# Designing a minibinder against a SnoaL-like protein

The target is a SnoaL-like domain-containing protein from Boletus, possibly just one domain of it.

Target sequence: MQDPKKDITNIIHTLCTTRDAKELETTVEKYFVADAKFSHPMCKANSRNEILGLFQWYRLASPETQINIRSVMYDNDLNVLVVEVEEKLNVWFNPLPSKAGRMVVRLQLRKMHGAFYIVAEEDLAHPMDQIGFLASPLVPLTALCLRLGCLLSNLGACVFRNVGLNSGLRGGTVNYAGLVEAAGLGRVIGDKGNGSALKE

Starting binder, 84 residues: MSRDTKEVILDLLEYMAGGDEEALKIAREIIERLDDDPELFFFGLFLFLFRMSKSGKGNPAYASFAPPALAAFLFKRARRRRRR

Co-folded model of the target and the binder:
């Protein structure tokens, strides 16, 4: 890979959409180092051979995948490519409808012998996009779960502040951390575990 | 499934099989069964992936895909029985 920012678009497009089994293997062999790492929400690989197997499965499972590369960002100092893609899987044996989703592909490069090679790939996707790739009717449920996560986190923070406030407002000003520390100190635990931060 | 898509799948399976004649036989059976009997297709895919994971030129990643293929086979078989 001579110019990572210019060349990566064709490499990713080939890996995701090629209809030629030899071209797939040739592309993986040409651009990945032998001990390249691969990390995806669904799988991991620890060598170029395993990476080839994952792409072979991907091409086998979804031969009519549509991909659109939305942006390419290259950091010369770190030798990192960050590629935003939009992908629609068409897994032929999946009865559930799918929709196009976003994926961020992070590629760590290494320059060797005047060319750049991929030493690590990390694919990142939001849970809503991950579900949408395979089972789009479940996306609203996923969104609900994420919304509930926010509400539970806010409730937890509220409970934590109220516990701290109650410990500071109780007449004995008892807090369990202070009580444990003062197992030999008695009423010294009466110091306030409160603070102005306990309110809101 | 389109005929062009079937040709892509067959080409890839045959390429993955390399010189393994039993794997090639399974790959050709898979394609023949694709439109006629999806249940047997998934079982064939399971057998192909399992064989290729055990072959001397096997890719360990193939073993990770055999359980999903077997699950798809069992699911299709269960649905066929319910429809009967």
């Amino acid at each position: 890979m001579q110019d990572p920012k210019k060349d990566i678009t064709n490499i990713i497009h080939t890996l995701c959409t090629t209809r030629d089994a030899k071209e797939l293997e040739t592309t993986v062999e040409k651009y990945f180092v032998a001990d390249a790492k691969f990390s995806h929400p669904m799988c991991k690989a620890n060598s170029r051979n395993e990476i080839l197997g994952l792409f072979q499965w991907y091409r086998l499972a979804s031969p009519e995948t549509q991909i659109n590369i939305r942006s390419v960002m290259y950091d010369n100092d770190l030798n990192v490519l960050v590629v935003e893609v939009e992908e629609k899987l068409n897994v032929w044996f999946n009865p559930l409808p799918s929709k196009a989703g976003r994926m961020v592909v992070r590629l760590q490069l290494r320059k060797m012998h005047g060319a750049f090679y991929i030493v690590a790939e990390e694919d990142l996707a939001h849970p809503m996009d991950q579900i949408g790739f395979l089972a789009s009717p479940l996306v609203p449920l996923t969104a609900l779960c994420l919304r509930l996560g926010c509400l539970l986190s806010n409730l937890g923070a509220c409970v934590f502040r109220n516990v701290g406030l109650n410990s500071g407002l109780r007449g004995g000003t008892v807090n369990y951390a202070g009580l444990v520390e003062a197992a030999g100190l008695g009423r010294v635990i009466g110091d306030k575990g409160n603070g102005s931060a306990l309110k809101e | 499934m389109s005929r062009d898509t079937k040709e892509v799948i067959l080409d890839l399976l045959e390429y993955m099989a390399g010189g393994d004649e039993e794997a090639l036989k399974i790959a050709r059976e898979i394609i023949e069964r694709l439109d006629d009997d999806p249940e047997l297709f998934f079982f064939g895919l399971f057998l192909f992936l399992f064989r290729m994971s055990k072959s001397g030129k096997g890719n360990p990643a193939y073993a990770s895909f055999a359980p999903p293929a077997l699950a798809a086979f069992l699911f299709k078989r269960a649905r066929r029985r319910r429809r009967r």

The site includes helical residues around the target's Ala21 and from Asn49 to Leu60, with loops carrying Arg19, Glu64 and Trp92. Every structure and outcome here is a computational prediction, and nothing has been tested in an assay. Each step makes one or more swaps in the incumbent, the best design so far.

## Helix 4 and the wider interface

Step 1. What does F75Y do in the binder's helix 4?

Prediction: Affinity rises, and Tyr75 is carried forward. The starting binder has no reliable docked position, and the new tyrosine makes no consistent contact with the target, so contacts do not explain the gain.

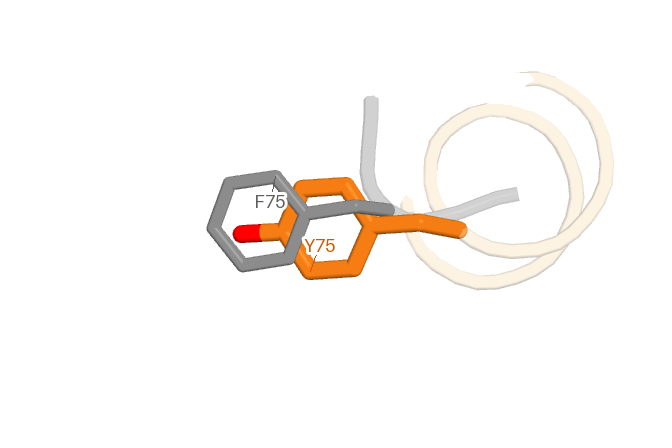
F75Y, with the old side chain gray and the new one orange; target residues, blue in these close-ups, are too distant to appear. Here and below, any dashes link polar atoms that lie close in one sampled model; the text goes by what most predictions agree on, which may be fewer bonds.

Step 2. What follows from combining V8Y, L34I and F65N?

Prediction: Affinity holds level, and the incumbent stays. In helix 1, Val8 touches only target Arg19, while Tyr8 also reaches Pro63 and Arg59, hydrogen-bonding to the latter's backbone. Ile34 in helix 2 keeps leucine's contact with target Trp92. In helix 4, small, polar Asn65 gives up phenylalanine's packing against target Leu54 and Trp57. Gains and losses may cancel.

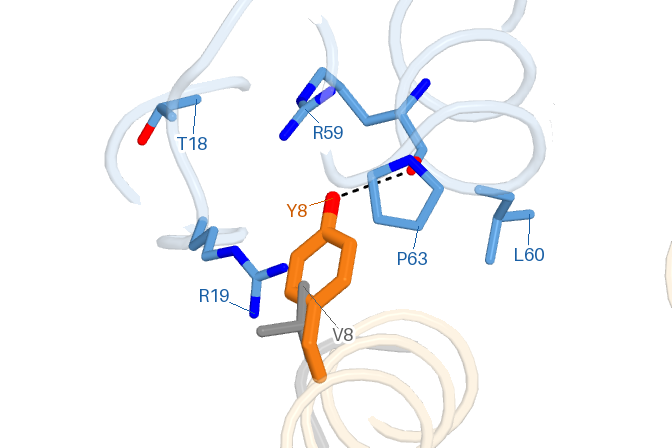
V8Y beside target Arg19, Arg59, Leu60 and Pro63.

Step 3. How does P68Q fare in helix 4?

Prediction: Affinity rises sharply, and Gln68 is kept. Proline has no lasting target contact, whereas glutamine lies against target Trp57 and hydrogen-bonds to it. Binder Leu49 now meets Trp57 too, and binder Phe42 meets target Trp92. Removing proline may also steady the helix. The gain comes even though binder Asp11 ends up near the like-charged target Asp20.

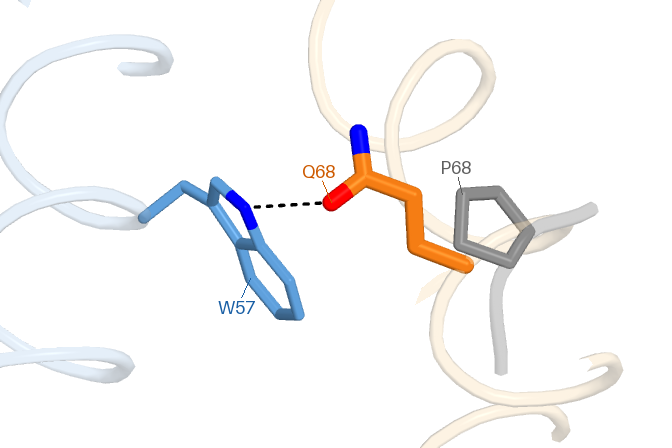
P68Q beside target Trp57.

## Helix 1 near target Leu60

Step 4. What happens with L12Q?

Prediction: Affinity falls, so Leu12 remains. Leucine nestles among target Ala21, Gln56, Arg59 and Leu60, but glutamine reaches only Gln56 and Leu60. Binder Ile9 also leaves Leu60. A polar amide probably suits this patch of methyl groups and hydrocarbon stems poorly.

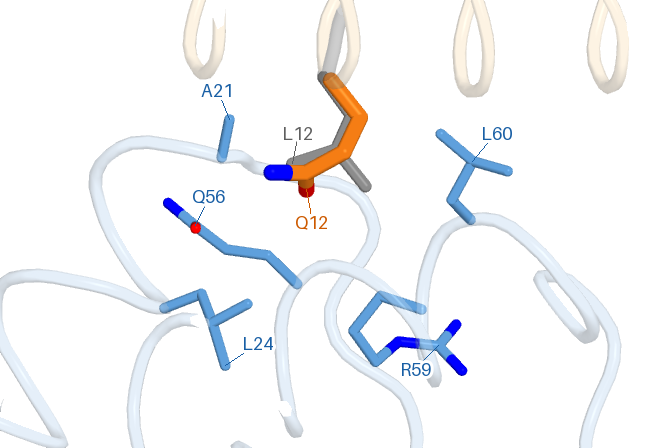
L12Q among target Ala21, Leu24, Gln56, Arg59 and Leu60.

Step 5. And L12T, at the same position?

Prediction: Affinity falls steeply, and the swap is discarded. Threonine likewise loses target Ala21 and Arg59, although binder Met16 picks up Leu60. Being short and branched next to the backbone, threonine probably fills the space less well and supports the helix less than glutamine does.

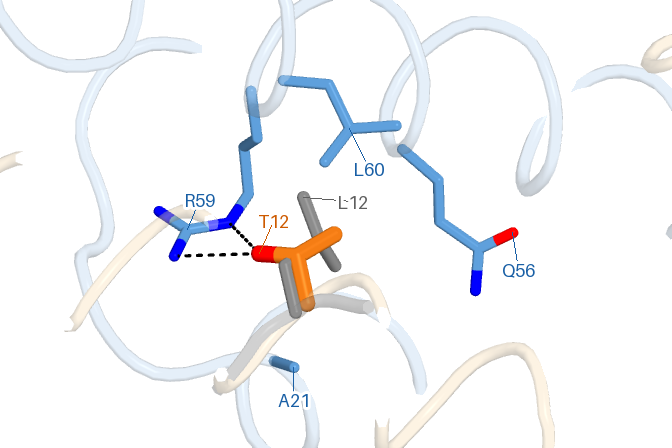
L12T among target Ala21, Gln56, Arg59 and Leu60.

Step 6. What is the effect of I9T, one helical turn away?

Prediction: Affinity falls, leaving Ile9 in place. Isoleucine spans target Leu60, Pro63 and Trp92, while threonine retains only Leu60. Binder Asp11 no longer sits close to target Asp20, but any relief seems outweighed by the lost hydrophobic packing.

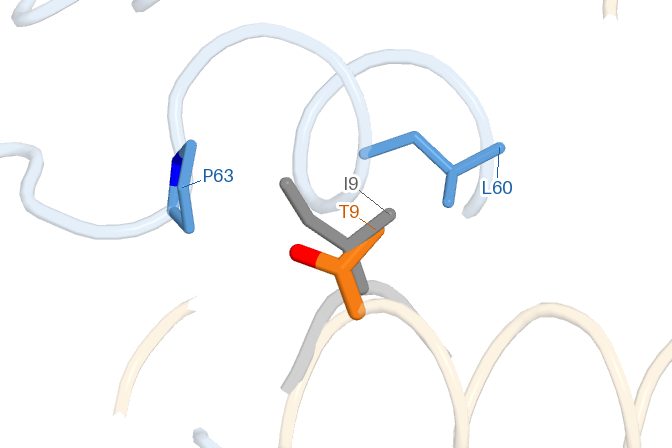
I9T near target Leu60 and Pro63, with the old binder superimposed on the new pose.

## Around target Gly53, Trp57 and Trp92

Step 7. What do D4K, Y62L and F65L do together?

Prediction: The trio lowers affinity and is set aside. In helix 1, Asp4 makes a backbone hydrogen bond with target Arg19, which the positively charged Lys4 only grazes. In helix 4, Leu62 touches target Gly53, Gln56 and Trp57 but cannot make tyrosine's hydrogen bond to Gln56. Leu65 keeps Trp57 and loses Leu54. The bond from binder Gln68 to Trp57 also disappears. Despite new contacts elsewhere, the net result is a loss that cannot be assigned to one swap.

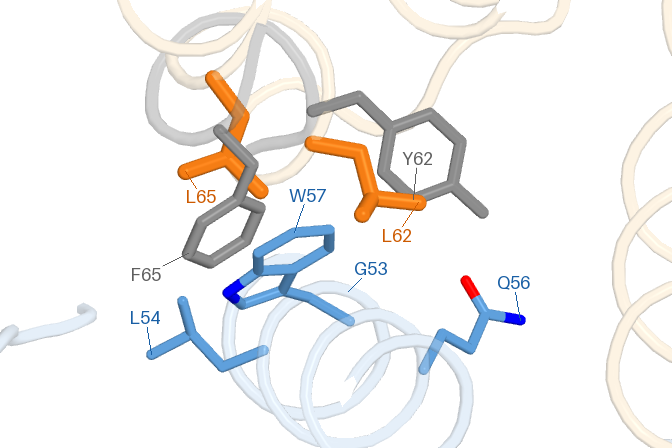
Y62L and F65L facing target Gly53, Leu54, Gln56 and Trp57.

Step 8. How about F42P, S64F and Y75F?

Prediction: Affinity falls, and the incumbent stands. In helix 3, Phe42 rests on target Trp92 and Phe93, while proline keeps only Trp92 and may distort the helix. Binder Ile9 and Leu34 lose Trp92 as well. Phe64 reaches target Cys43 where serine has no regular partner, and either ring at position 75 touches target Pro95. Disrupted packing around Trp92 is a plausible cause, though these swaps also undo step 1.

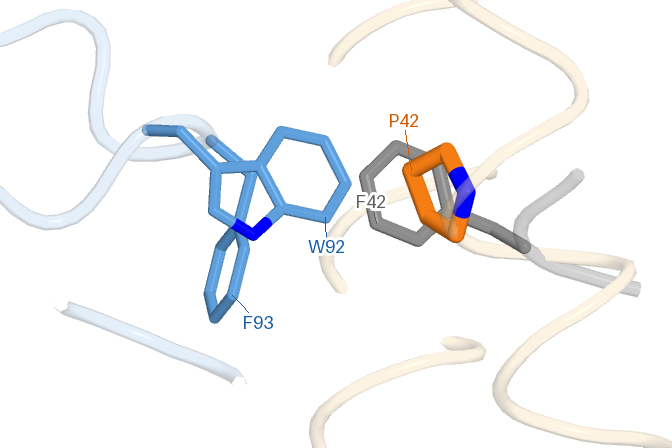
F42P beside target Trp92 and Phe93.

Step 9. What comes of A61L in helix 4?

Prediction: There is a large fall in affinity, so Ala61 stays. Leucine adds target Leu54 to alanine's contact with Glu50, but binder Tyr62 comes off target Gly53, binder Asn59 shifts from target Asn49 to Gly53, and binder Gln68 loses its hydrogen bond. The extra bulk probably pushes the helix out of a close fit.

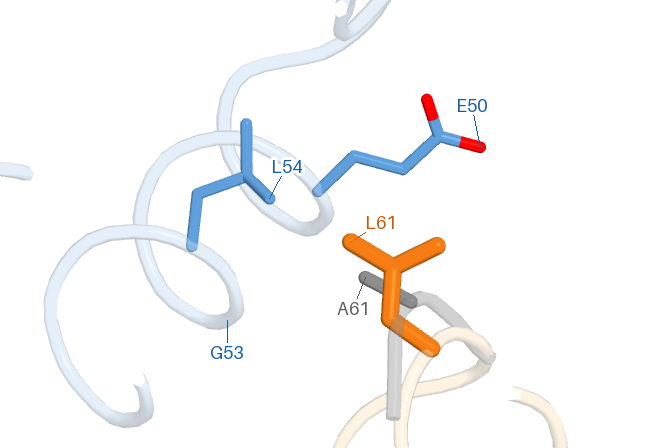
A61L beside target Glu50, Gly53 and Leu54.

## Helix 1, helix 4 and the flanking loops

Step 10. What does T5N do near the start of helix 1?

Prediction: Affinity rises, and Asn5 joins the incumbent. Threonine touches target Pro63 and hydrogen-bonds to Glu64. Asparagine preserves both interactions, packs against Glu64 and adds a hydrogen bond to target Arg19. An amide can both donate and accept hydrogen bonds, which likely suits a position between an acid and a base.

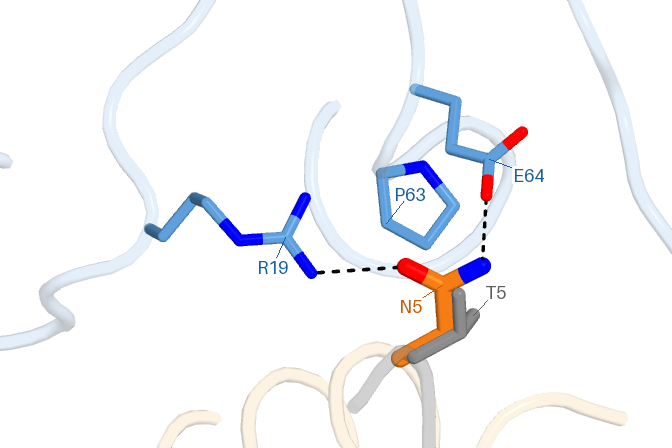
T5N among target Arg19, Pro63 and Glu64.

Step 11. How does L12F compare with the incumbent?

Prediction: Affinity is essentially unchanged, and Leu12 stays. The ring keeps leucine's contacts with target Ala21, Arg59 and Leu60, adding Arg19, Asp20 and Leu24. A larger hydrophobic group evidently fits, but broader contact brings no computed gain here.

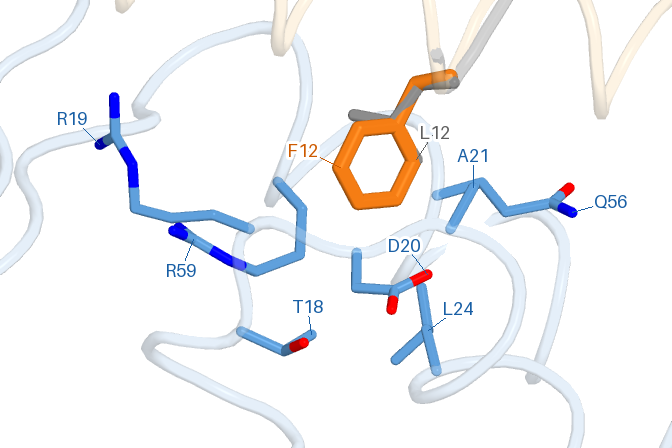
L12F with target residues including Arg19, Asp20, Ala21, Leu24 and Arg59.

Step 12. What happens with Y62W in helix 4?

Prediction: Affinity falls a long way, and Tyr62 is retained. Like tyrosine, tryptophan lies on target Gly53 and hydrogen-bonds to Gln56. The losses are elsewhere: binder Phe42 leaves target Trp92, binder Leu49 leaves target Trp57, and binder Gln68 loses its bond to Trp57. The larger ring may shift how the whole binder sits.

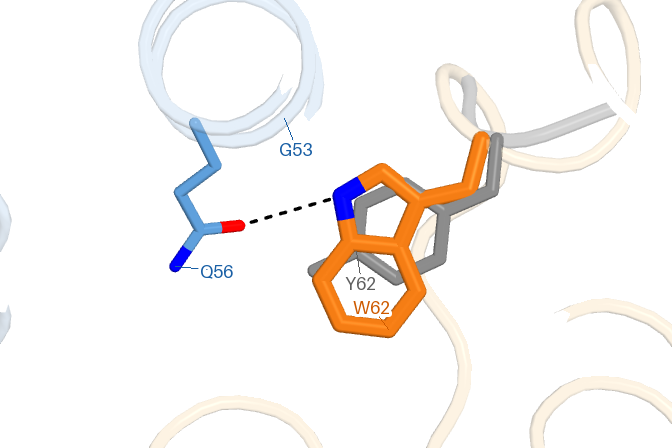
Y62W beside target Gly53 and Gln56.

Step 13. What does R84S do at the binder's C-terminus?

Prediction: Affinity stays about the same, and the swap is not adopted. Neither side chain engages the target consistently, so this charge appears to matter little.

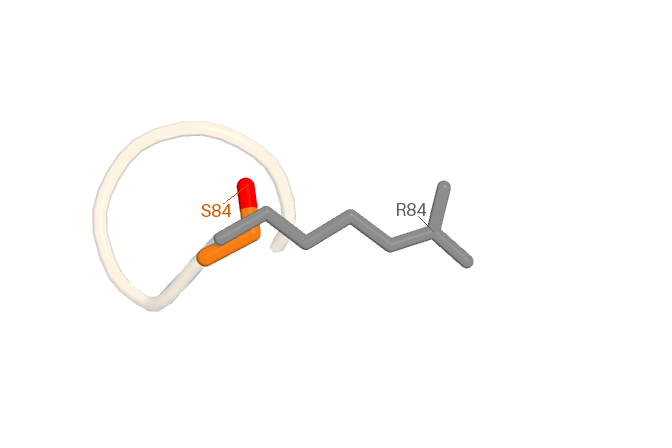
R84S, with no target residue near enough to draw.

Step 14. What results from V8I, L12I and N59Q together?

Prediction: Affinity falls heavily, and none is kept. In the incumbent, Val8 touches target Arg19, Leu12 meets target Ala21, Arg59 and Leu60, and the binder's loop residue Asn59 hydrogen-bonds to the backbone of target Asn49. The variant cannot be placed reliably, so its contacts are unknown. Isoleucine shares the branching of Thr12, which may be unwelcome, but the other swaps could equally be responsible.

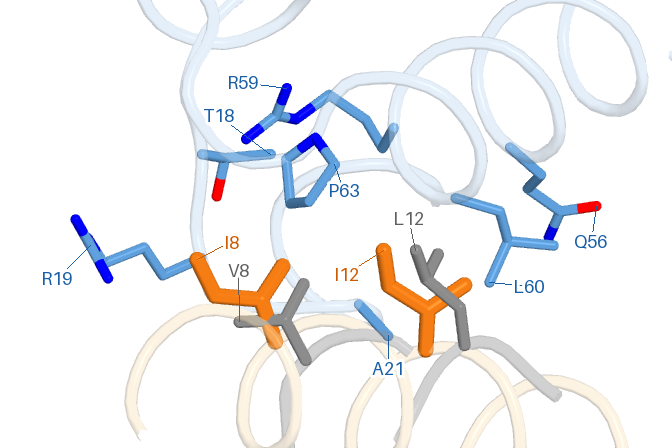
L12I and V8I near target Arg19, Ala21, Gln56, Arg59, Leu60 and Pro63.

Step 15. What about V8M, L12F and S64N?

Prediction: Affinity rises, and all three are carried forward. Long, flexible Met8 extends valine's contact with target Arg19 to Arg59 and Pro63. Phe12 keeps target Ala21 and Arg59, trading Leu60 for Arg19, Asp20 and Gln56. Asn64 just brushes target Lys44 and Leu54, where serine has no firm contact. Since L12F alone makes no difference, the gain probably needs at least one of the other swaps.

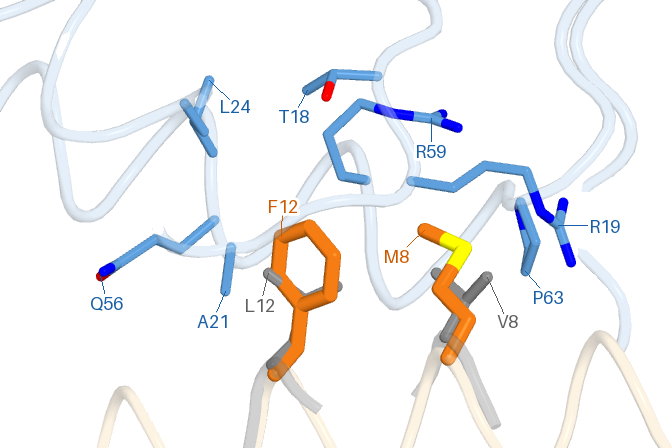
L12F and V8M among target Arg19, Ala21, Leu24, Gln56, Arg59 and Pro63.

Step 16. How does R77K fare in helix 4?

Prediction: Affinity hardly moves, and Arg77 remains. The swap conserves positive charge, and neither residue makes a stable contact with the target.

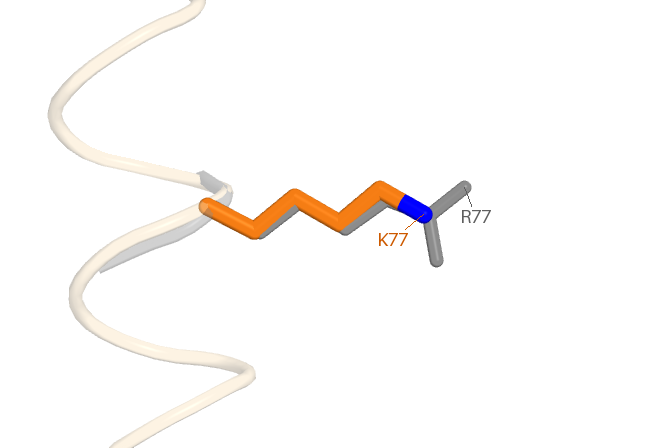
R77K, with no target residue within drawing range.

## What the target wants from a binder

The best design comes from step 15 and carries T5N, V8M, L12F, S64N, P68Q and F75Y. Its predicted affinity is far above that of the start, and its interface is modelled with confidence.

Final sequence: MSRDNKEMILDFLEYMAGGDEEALKIAREIIERLDDDPELFFFGLFLFLFRMSKSGKGNPAYANFAPQALAAFLYKRARRRRRR

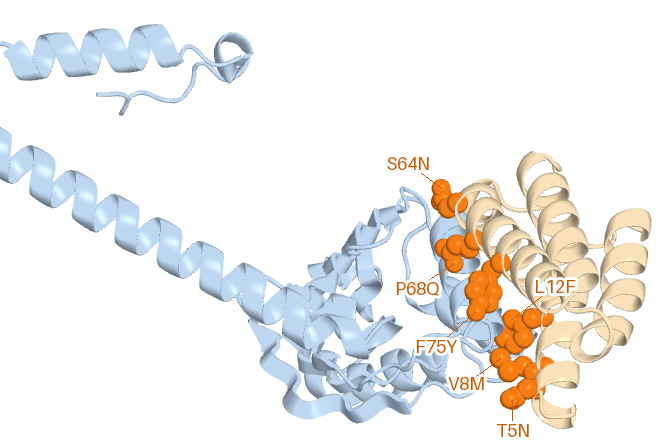
The final complex, with the target pale blue, the binder pale orange and side chains changed from the start as orange spheres.

In binder helix 1, the predictions favor an amide at position 5, bridging target Arg19 and Glu64, and substantial hydrophobic side chains at 9 and 12. Leucine and phenylalanine both serve at 12. Methionine at 8 covers more of the target than valine, although its contribution is never isolated.

In helix 4, they favor small Ala61 and aromatic Tyr62 over target Gly53, and glutamine at 68 to hydrogen-bond with target Trp57. That bond vanishes in three designs with lower predicted affinity. Tyr75 is also preferred, for reasons the contacts leave open. Binder Phe65 against target Leu54 and Trp57, and binder Phe42 against target Trp92 and Phe93, look worth preserving, though both are changed only alongside other swaps.

The predictions argue against threonine at 9, glutamine or threonine at 12, extra bulk at 61 or 62, and proline at 68 and possibly 42. A swap that adds a local contact can still lower predicted affinity, so check that the packing and hydrogen bonding around target Trp57 and Trp92 survive it.